# Reshaping a minibinder against a Chitinophaga DUF2185 protein

The target, a DUF2185 domain-containing protein from Chitinophaga: MNSFNDPLNTAVFTTRFVIKDGELIHHVFHHEDDGAWEFTGATQAQDDKDYMVVALEEIIMRDATVMELSDLPLGEGAYRPSKDAPWQRFELENH

The starting 90-residue minibinder: EKEKILEIMIEVSLFKGMTSDEFVEQVEKILKRLFKFIRRRRKDDDDEDDEEIEKIVEEVIEELVEKAKEYIDEGVDFIFIELRAKRRKR

Co-folded model of the target and the binder:
């Protein structure tokens, strides 16, 4: 089992739908321009208030499968269609 | 007149065990990443203006640090942050 090199109190982005509504994390992003991690579910944020900043530990406690992505390079993302599906990695677009 | 520029919730656990200096540094890092993150979502043509981000951070950092300390003392799990700044010139 892989683990993140980042400290557990590293600030990461997520949505209130994951944190408050318990949505499955379907997407993970490791953004190249600032190195930020982002974890989102099926419901897309429509406004700034839908996003939340949490400790990385909070994400791991909710879904330890994200630890499989601890080596996801800058500029890449990962997706899964369901909780039983493997993570599928992809490169983030430059738009 | 000031306008709302940011609304977000921040988990208090991000600051556990920090010295005063570490706390201020963490808040600054969060703000800088947060503004870049929000600008990516809004498709703002000024998204590469790092000087503007630095200026906004300098303007609001003291207020945010004070608010965060108050919320931590109250024992809440999440801090709701609403930041306001003067309207930017175009």
């Amino acid at each position: 089992m892989n683990s993140f090199n980042d400290p557990l109190n590293t600030a990461v982005f997520t949505t209130r739908f994951v944190i408050k509504d318990g949505e499955l994390i379907h997407h993970v992003f490791h953004h190249e321009d600032d190195g930020a991690w982002e974890f989102t579910g099926a419901t897309q944020a429509q406004d700034d208030k839908d996003y939340m900043v949490v400790a990385l530990e909070e994400i791991i406690m909710r879904d330890a499968t994200v630890m499989e992505l601890s080596d996801l390079p800058l500029g890449e993302g990962a997706y899964r269609p369901s909780k039983d599906a493997p993570w599928q990695r992809f490169e983030l677009e430059n738009h | 007149e000031k306008e709302k520029i940011l609304e977000i919730m921040i988990e208090v656990s991000l600051f556990k065990g920090m010295t005063s200096d570490e706390f201020v540094e963490q808040v600054e890092k969060i703000l800088k990443r947060l503004f870049k993150f929000i600008r990516r979502r809004r498709k703002d043509d000024d998204d590469e203006d790092d000087e503007e981000i630095e200026k906004i951070v300098e303007e609001v950092i003291e207020e945010l640090v004070e608010k965060a300390k108050e919320y931590i003392d109250e024992g809440v799990d999440f801090i709701f942050i609403e930041l306001r700044a003067k309207r930017r010139k175009r």

The binder's first strand pairs with a target strand through backbone hydrogen bonds at target V53. Its first helix covers target A11, F13 and Y51, and reaches the acidic target residues D33, D34, E38 and D48.

All structures and outcomes here are model predictions, so experiments might show something different. Each step modifies the baseline, the best design so far.

## I10→L and L14→W

These replacements are predicted to worsen binding sharply. Strand residue I10 rests on target V53, and loop residue L14 on target A11, V53, V54 and A55. The variant has no reliable pose. Tryptophan may be too bulky, though leucine could share the blame.

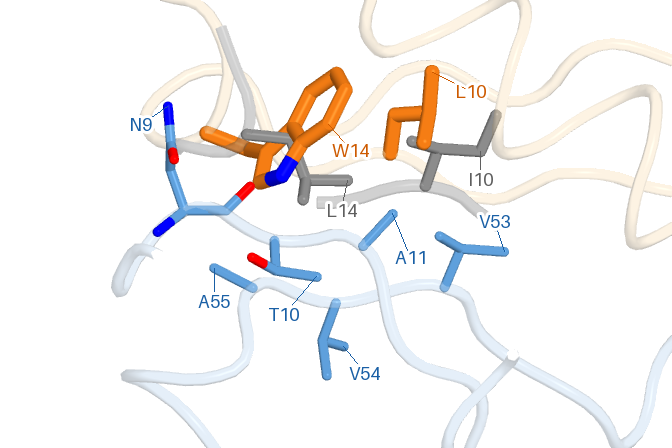
L14→W and I10→L overlaid on the earlier pose near target A11 and V53, with old side chains gray, new ones orange and target residues blue. Only one of the repeated predictions is pictured each time, with dashes for its possible hydrogen bonds; the text counts only contacts that most of the models share.

## E11→V

When valine enters the first strand here, predicted binding declines. E11 pairs with target V53 and packs against target V54 and E58. Although valine removes a like-charge pairing with E58, no convincing pose emerges, perhaps because the position needs a longer side chain.

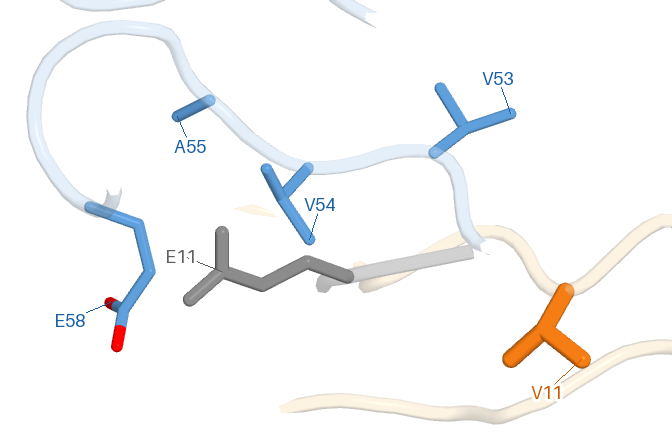
E11→V overlaid on the earlier pose beside target V54 and E58.

## F37→Y

Following F37→Y, the binder is expected to bind less tightly. This helix residue nestles against target F13, E38 and Y51. Tyrosine leaves the pose uncertain, suggesting little room for its hydroxyl.

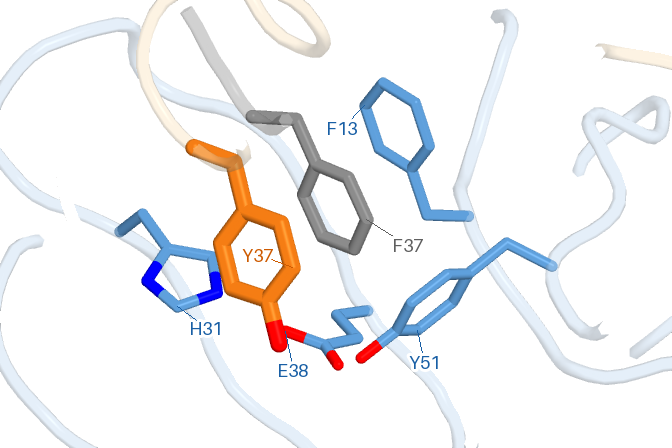
F37→Y overlaid on the earlier pose near target F13, E38 and Y51.

## L14→V

With L14→V, the modelled binder holds on more avidly, and becomes the baseline. Valine gives up target V53 but keeps target A11, V54 and A55. A compact hydrophobic group probably seats the loop more comfortably.

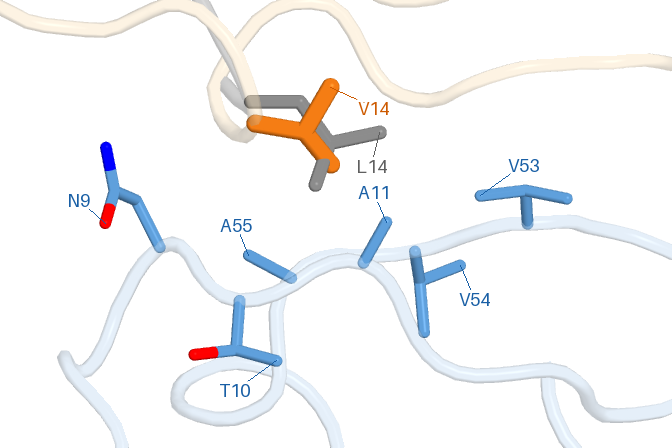
L14→V beside target A11, V54 and A55.

## E1→S and M9→E

For this pair, computed binding improves, and both replacements carry forward. Position 1 has no lasting target contact either way. In the strand, E9 preserves methionine's packing on target M52 and pairing with V53, and adds a salt bridge to target K20. That bridge is a plausible, though unisolated, explanation.

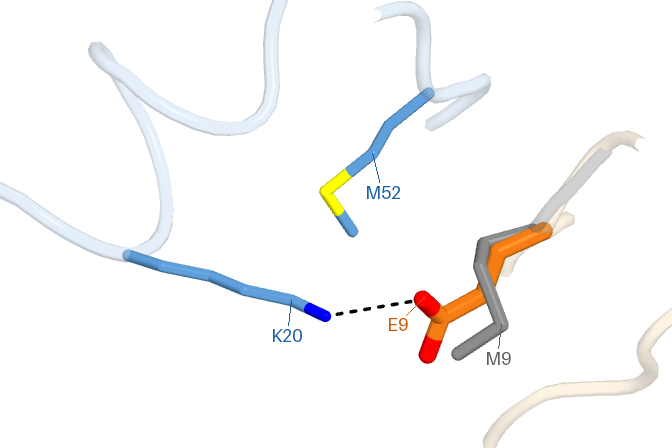
M9→E beside target K20 and M52.

## E9→Y and S13→K

When these enter the baseline, predicted binding falls steeply. Tyrosine cannot reproduce E9's salt bridge to target K20, while lysine enlarges a loop residue whose backbone hydrogen-bonds to target N9. With no dependable pose, either could be responsible.

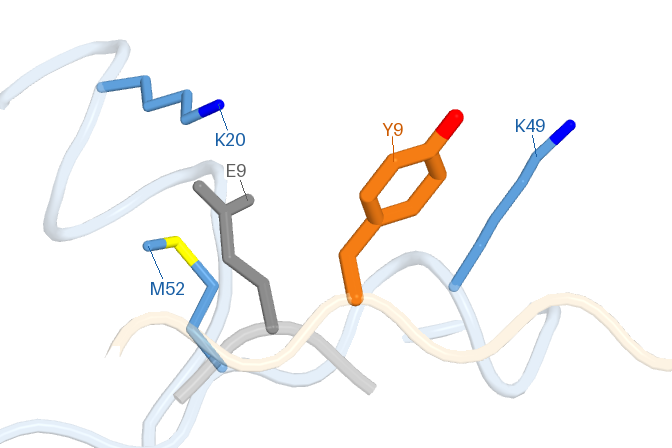
E9→Y near target K20, K49 and M52.

## E11→H and F80→E

Following these replacements, the binder is expected to bind far less tightly. H11 keeps the strand pairing and trades repulsion from target E58 for a hydrogen bond. Position 80, on the second strand, has no steady target contact before or after. The contacts don't explain the loss; glutamate might disrupt the binder's own core.

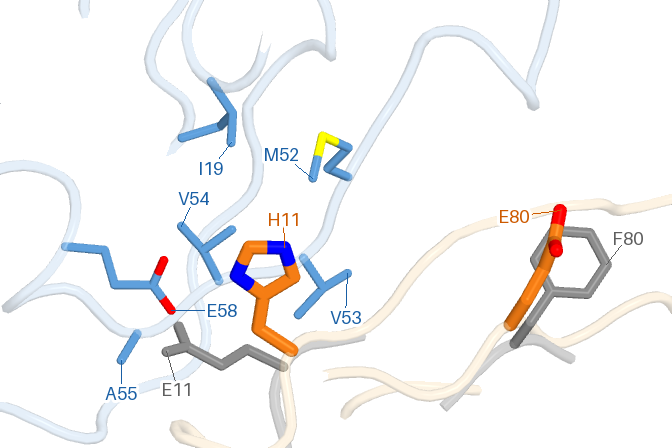
E11→H and F80→E, with target M52, V54 and E58.

## V14→Y and Q26→F

With these two, modelled binding is much weaker, and no clear pose remains. V14 fits against target A11, V54 and A55, while helix residue Q26 only grazes target A11. Crowding at 14 would echo the tryptophan variant, but neither ring is tested alone.

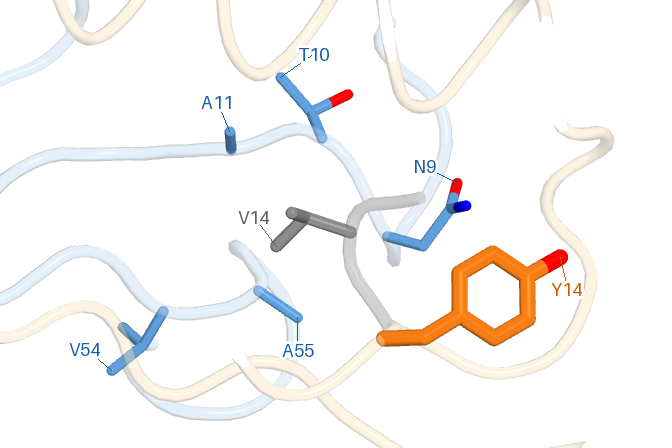
V14→Y overlaid on the earlier pose near target A11, V54 and A55.

## L34→A and D49→T

Here computed binding improves, and both join the baseline. In the helix, L34 touches target D48 and Y51, whereas A34 rests on target F13. Binder I30 gains packing on target A11, and binder R33 a hydrogen bond to target D34's backbone. Alanine may let the helix settle, although loop position 49, without steady target contact in either form, could contribute indirectly.

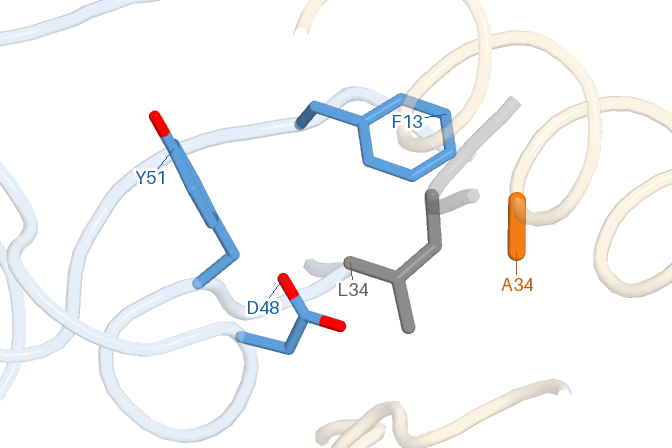
L34→A near target F13, D48 and Y51.

## R41→Q

When glutamine replaces this helix arginine, predicted binding holds about steady, and the baseline keeps R41. Both residues pack against and hydrogen-bond to target Y51, so positive charge appears dispensable here.

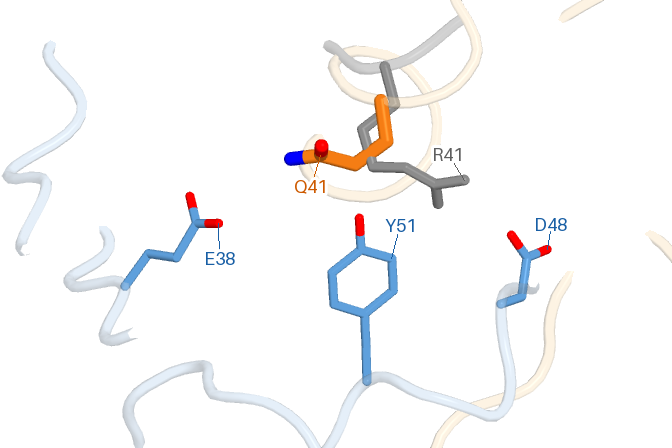
R41→Q near target E38, D48 and Y51.

## F37→I and R41→L

Following this pair, the binder is expected to bind much less tightly. I37 retains target F13 and Y51 but loses E38. L41 leaves target Y51 for Q46 and D47, and the whole pose shifts. Losing the hydrogen bond to Y51 may unmoor the helix.

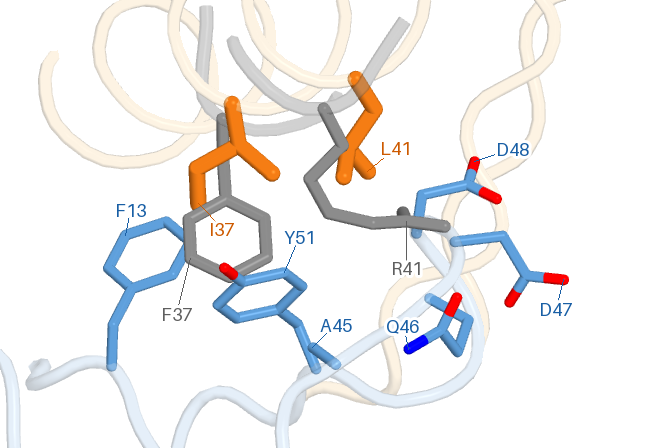
R41→L and F37→I near target F13, Q46, D47 and Y51, with the old binder laid onto the new pose.

## I8→V

With I8→V, modelled binding weakens. Strand residue I8 packs against target F13, Y51, M52 and V53, while valine merely brushes Y51 and V53. Removing one carbon apparently leaves this hydrophobic patch underfilled.

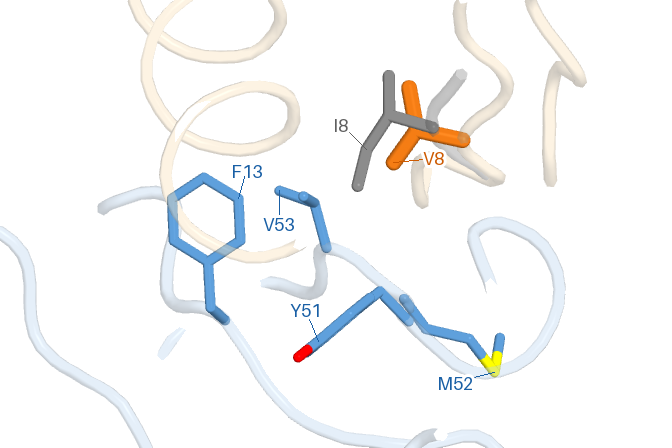
I8→V near target F13, Y51, M52 and V53.

## E7→G, E11→H and F37→I

For this trio, computed binding is about unchanged, so the baseline stays. In the strand, G7 exchanges repulsion from target D47 and D48 for a backbone hydrogen bond to D48, and H11 removes repulsion from target E58. I37 loses target E38, and binder R42 loses its bridge to target D48. Gains and losses may cancel.

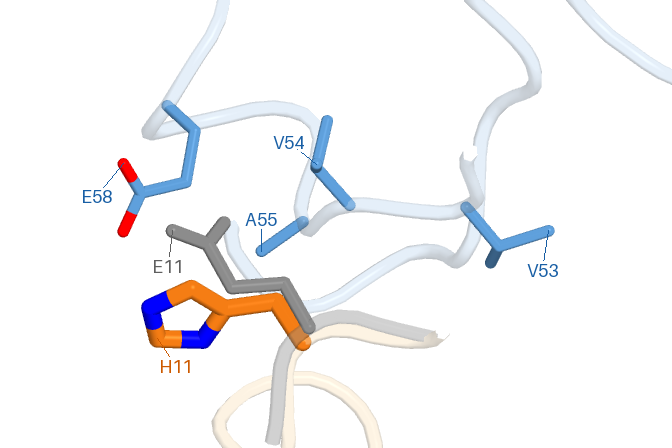
E11→H beside target V53, V54 and E58.

## S13→E and R41→L

When these are introduced, predicted binding drops sharply, with no trustworthy pose. S13 lightly touches target N9, A55 and E58, so glutamate could be repelled by E58. Leucine again cannot supply the side-chain hydrogen bond to target Y51. Both are suspects.

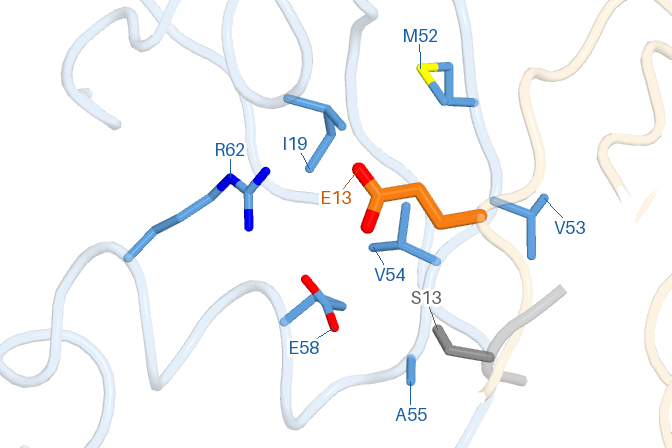
S13→E overlaid on the earlier pose near target A55 and E58.

## E7→G

Following E7→G alone, the binder is expected to bind less tightly. Glycine again removes repulsion from target D47 and D48 and hydrogen-bonds to D48, but binder I30 loses target A11 and the helix's salt bridges rearrange. Its flexibility may loosen the strand.

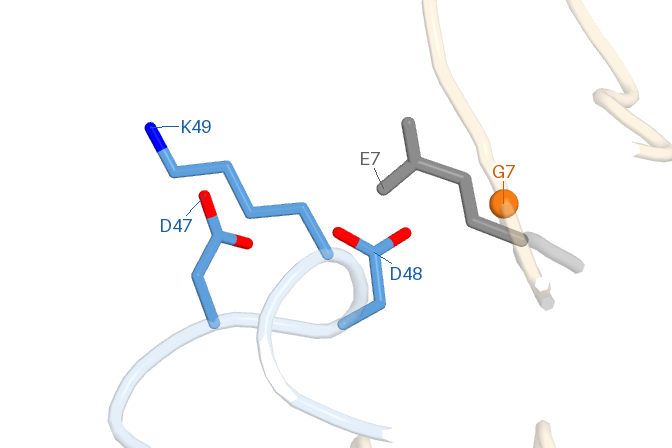
E7→G near target D47, D48 and K49.

## S13→K and V14→Q

With this pair, modelled binding is far weaker. K13 turns serine's light contact into a salt bridge with target E58, but Q14 only skims target A11, V54 and A55, where valine packs. The new bridge seemingly cannot repay the lost hydrophobic fit, though lysine may itself be unwelcome.

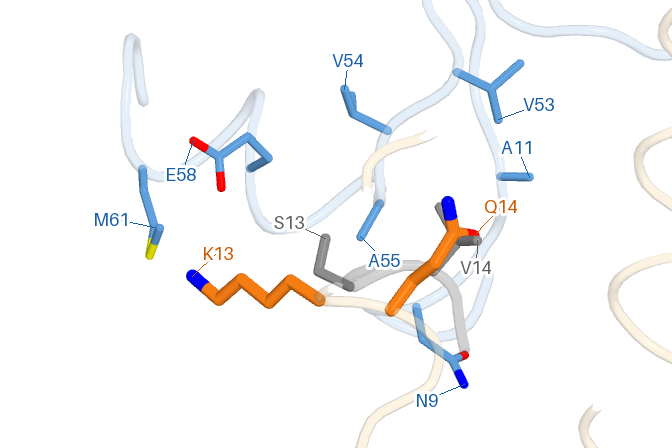
V14→Q and S13→K near target A11, A55 and E58.

## E11→H, R41→H and E58→D

For these three, computed binding improves, and all are kept. H11 replaces repulsion from target E58 with a hydrogen bond and adds packing on target M52. H41 retains arginine's contacts with target Y51 and adds a hydrogen bond to target E38. Binder S13 gains hydrogen bonds to target A55 and E58. The binder's own position 58, in its second helix, has no steady target contact as either acid. Both histidines look well suited, but neither is isolated.

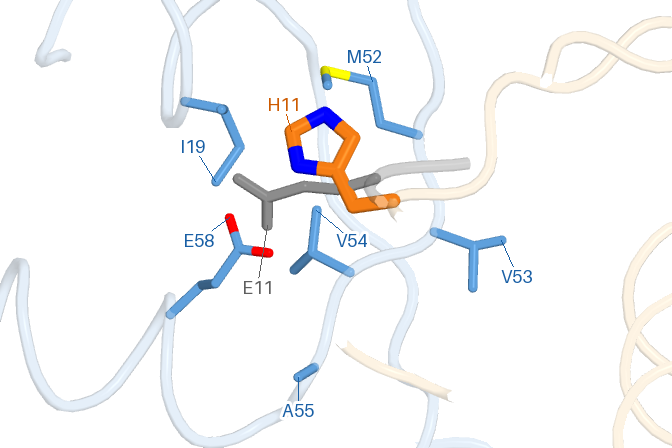
E11→H beside target M52, V54 and E58.

## What this target wants

That last design is the best overall, with a confidently modelled interface and predicted binding far better than at the start: SKEKILEIEIHVSVFKGMTSDEFVEQVEKILKRAFKFIRRHRKDDDDETDEEIEKIVDEVIEELVEKAKEYIDEGVDFIFIELRAKRRKR

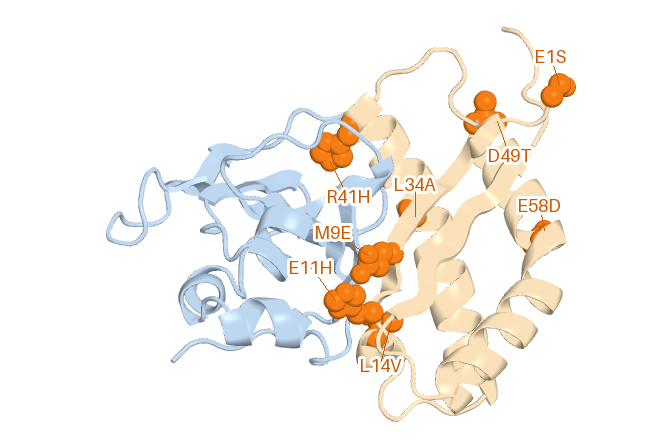
The final complex, with the target pale blue, the binder pale orange and side chains that differ from the start as orange spheres.

The predictions favor a binder strand paired with target V53, with I8 and I10 supplying hydrophobic packing, an acid at 9 facing target K20, and histidine at 11 beside target E58. In the following loop, they favor small S13 and compact, hydrophobic V14.

Along the binder's helix, the favored design places A34 and F37 on target F13. Position 41 appears to need a side chain that can hydrogen-bond to target Y51, as arginine, glutamine and histidine do. Binder R40 and R42, never varied, form salt bridges with the target's aspartates.

The predictions discourage glycine at 7, valine at 8 or 11, and tyrosine at 37. On the less certain evidence of combined replacements, they also argue against bulky or polar residues at 14, charge at 13, leucine at 41 and an acid in place of F80.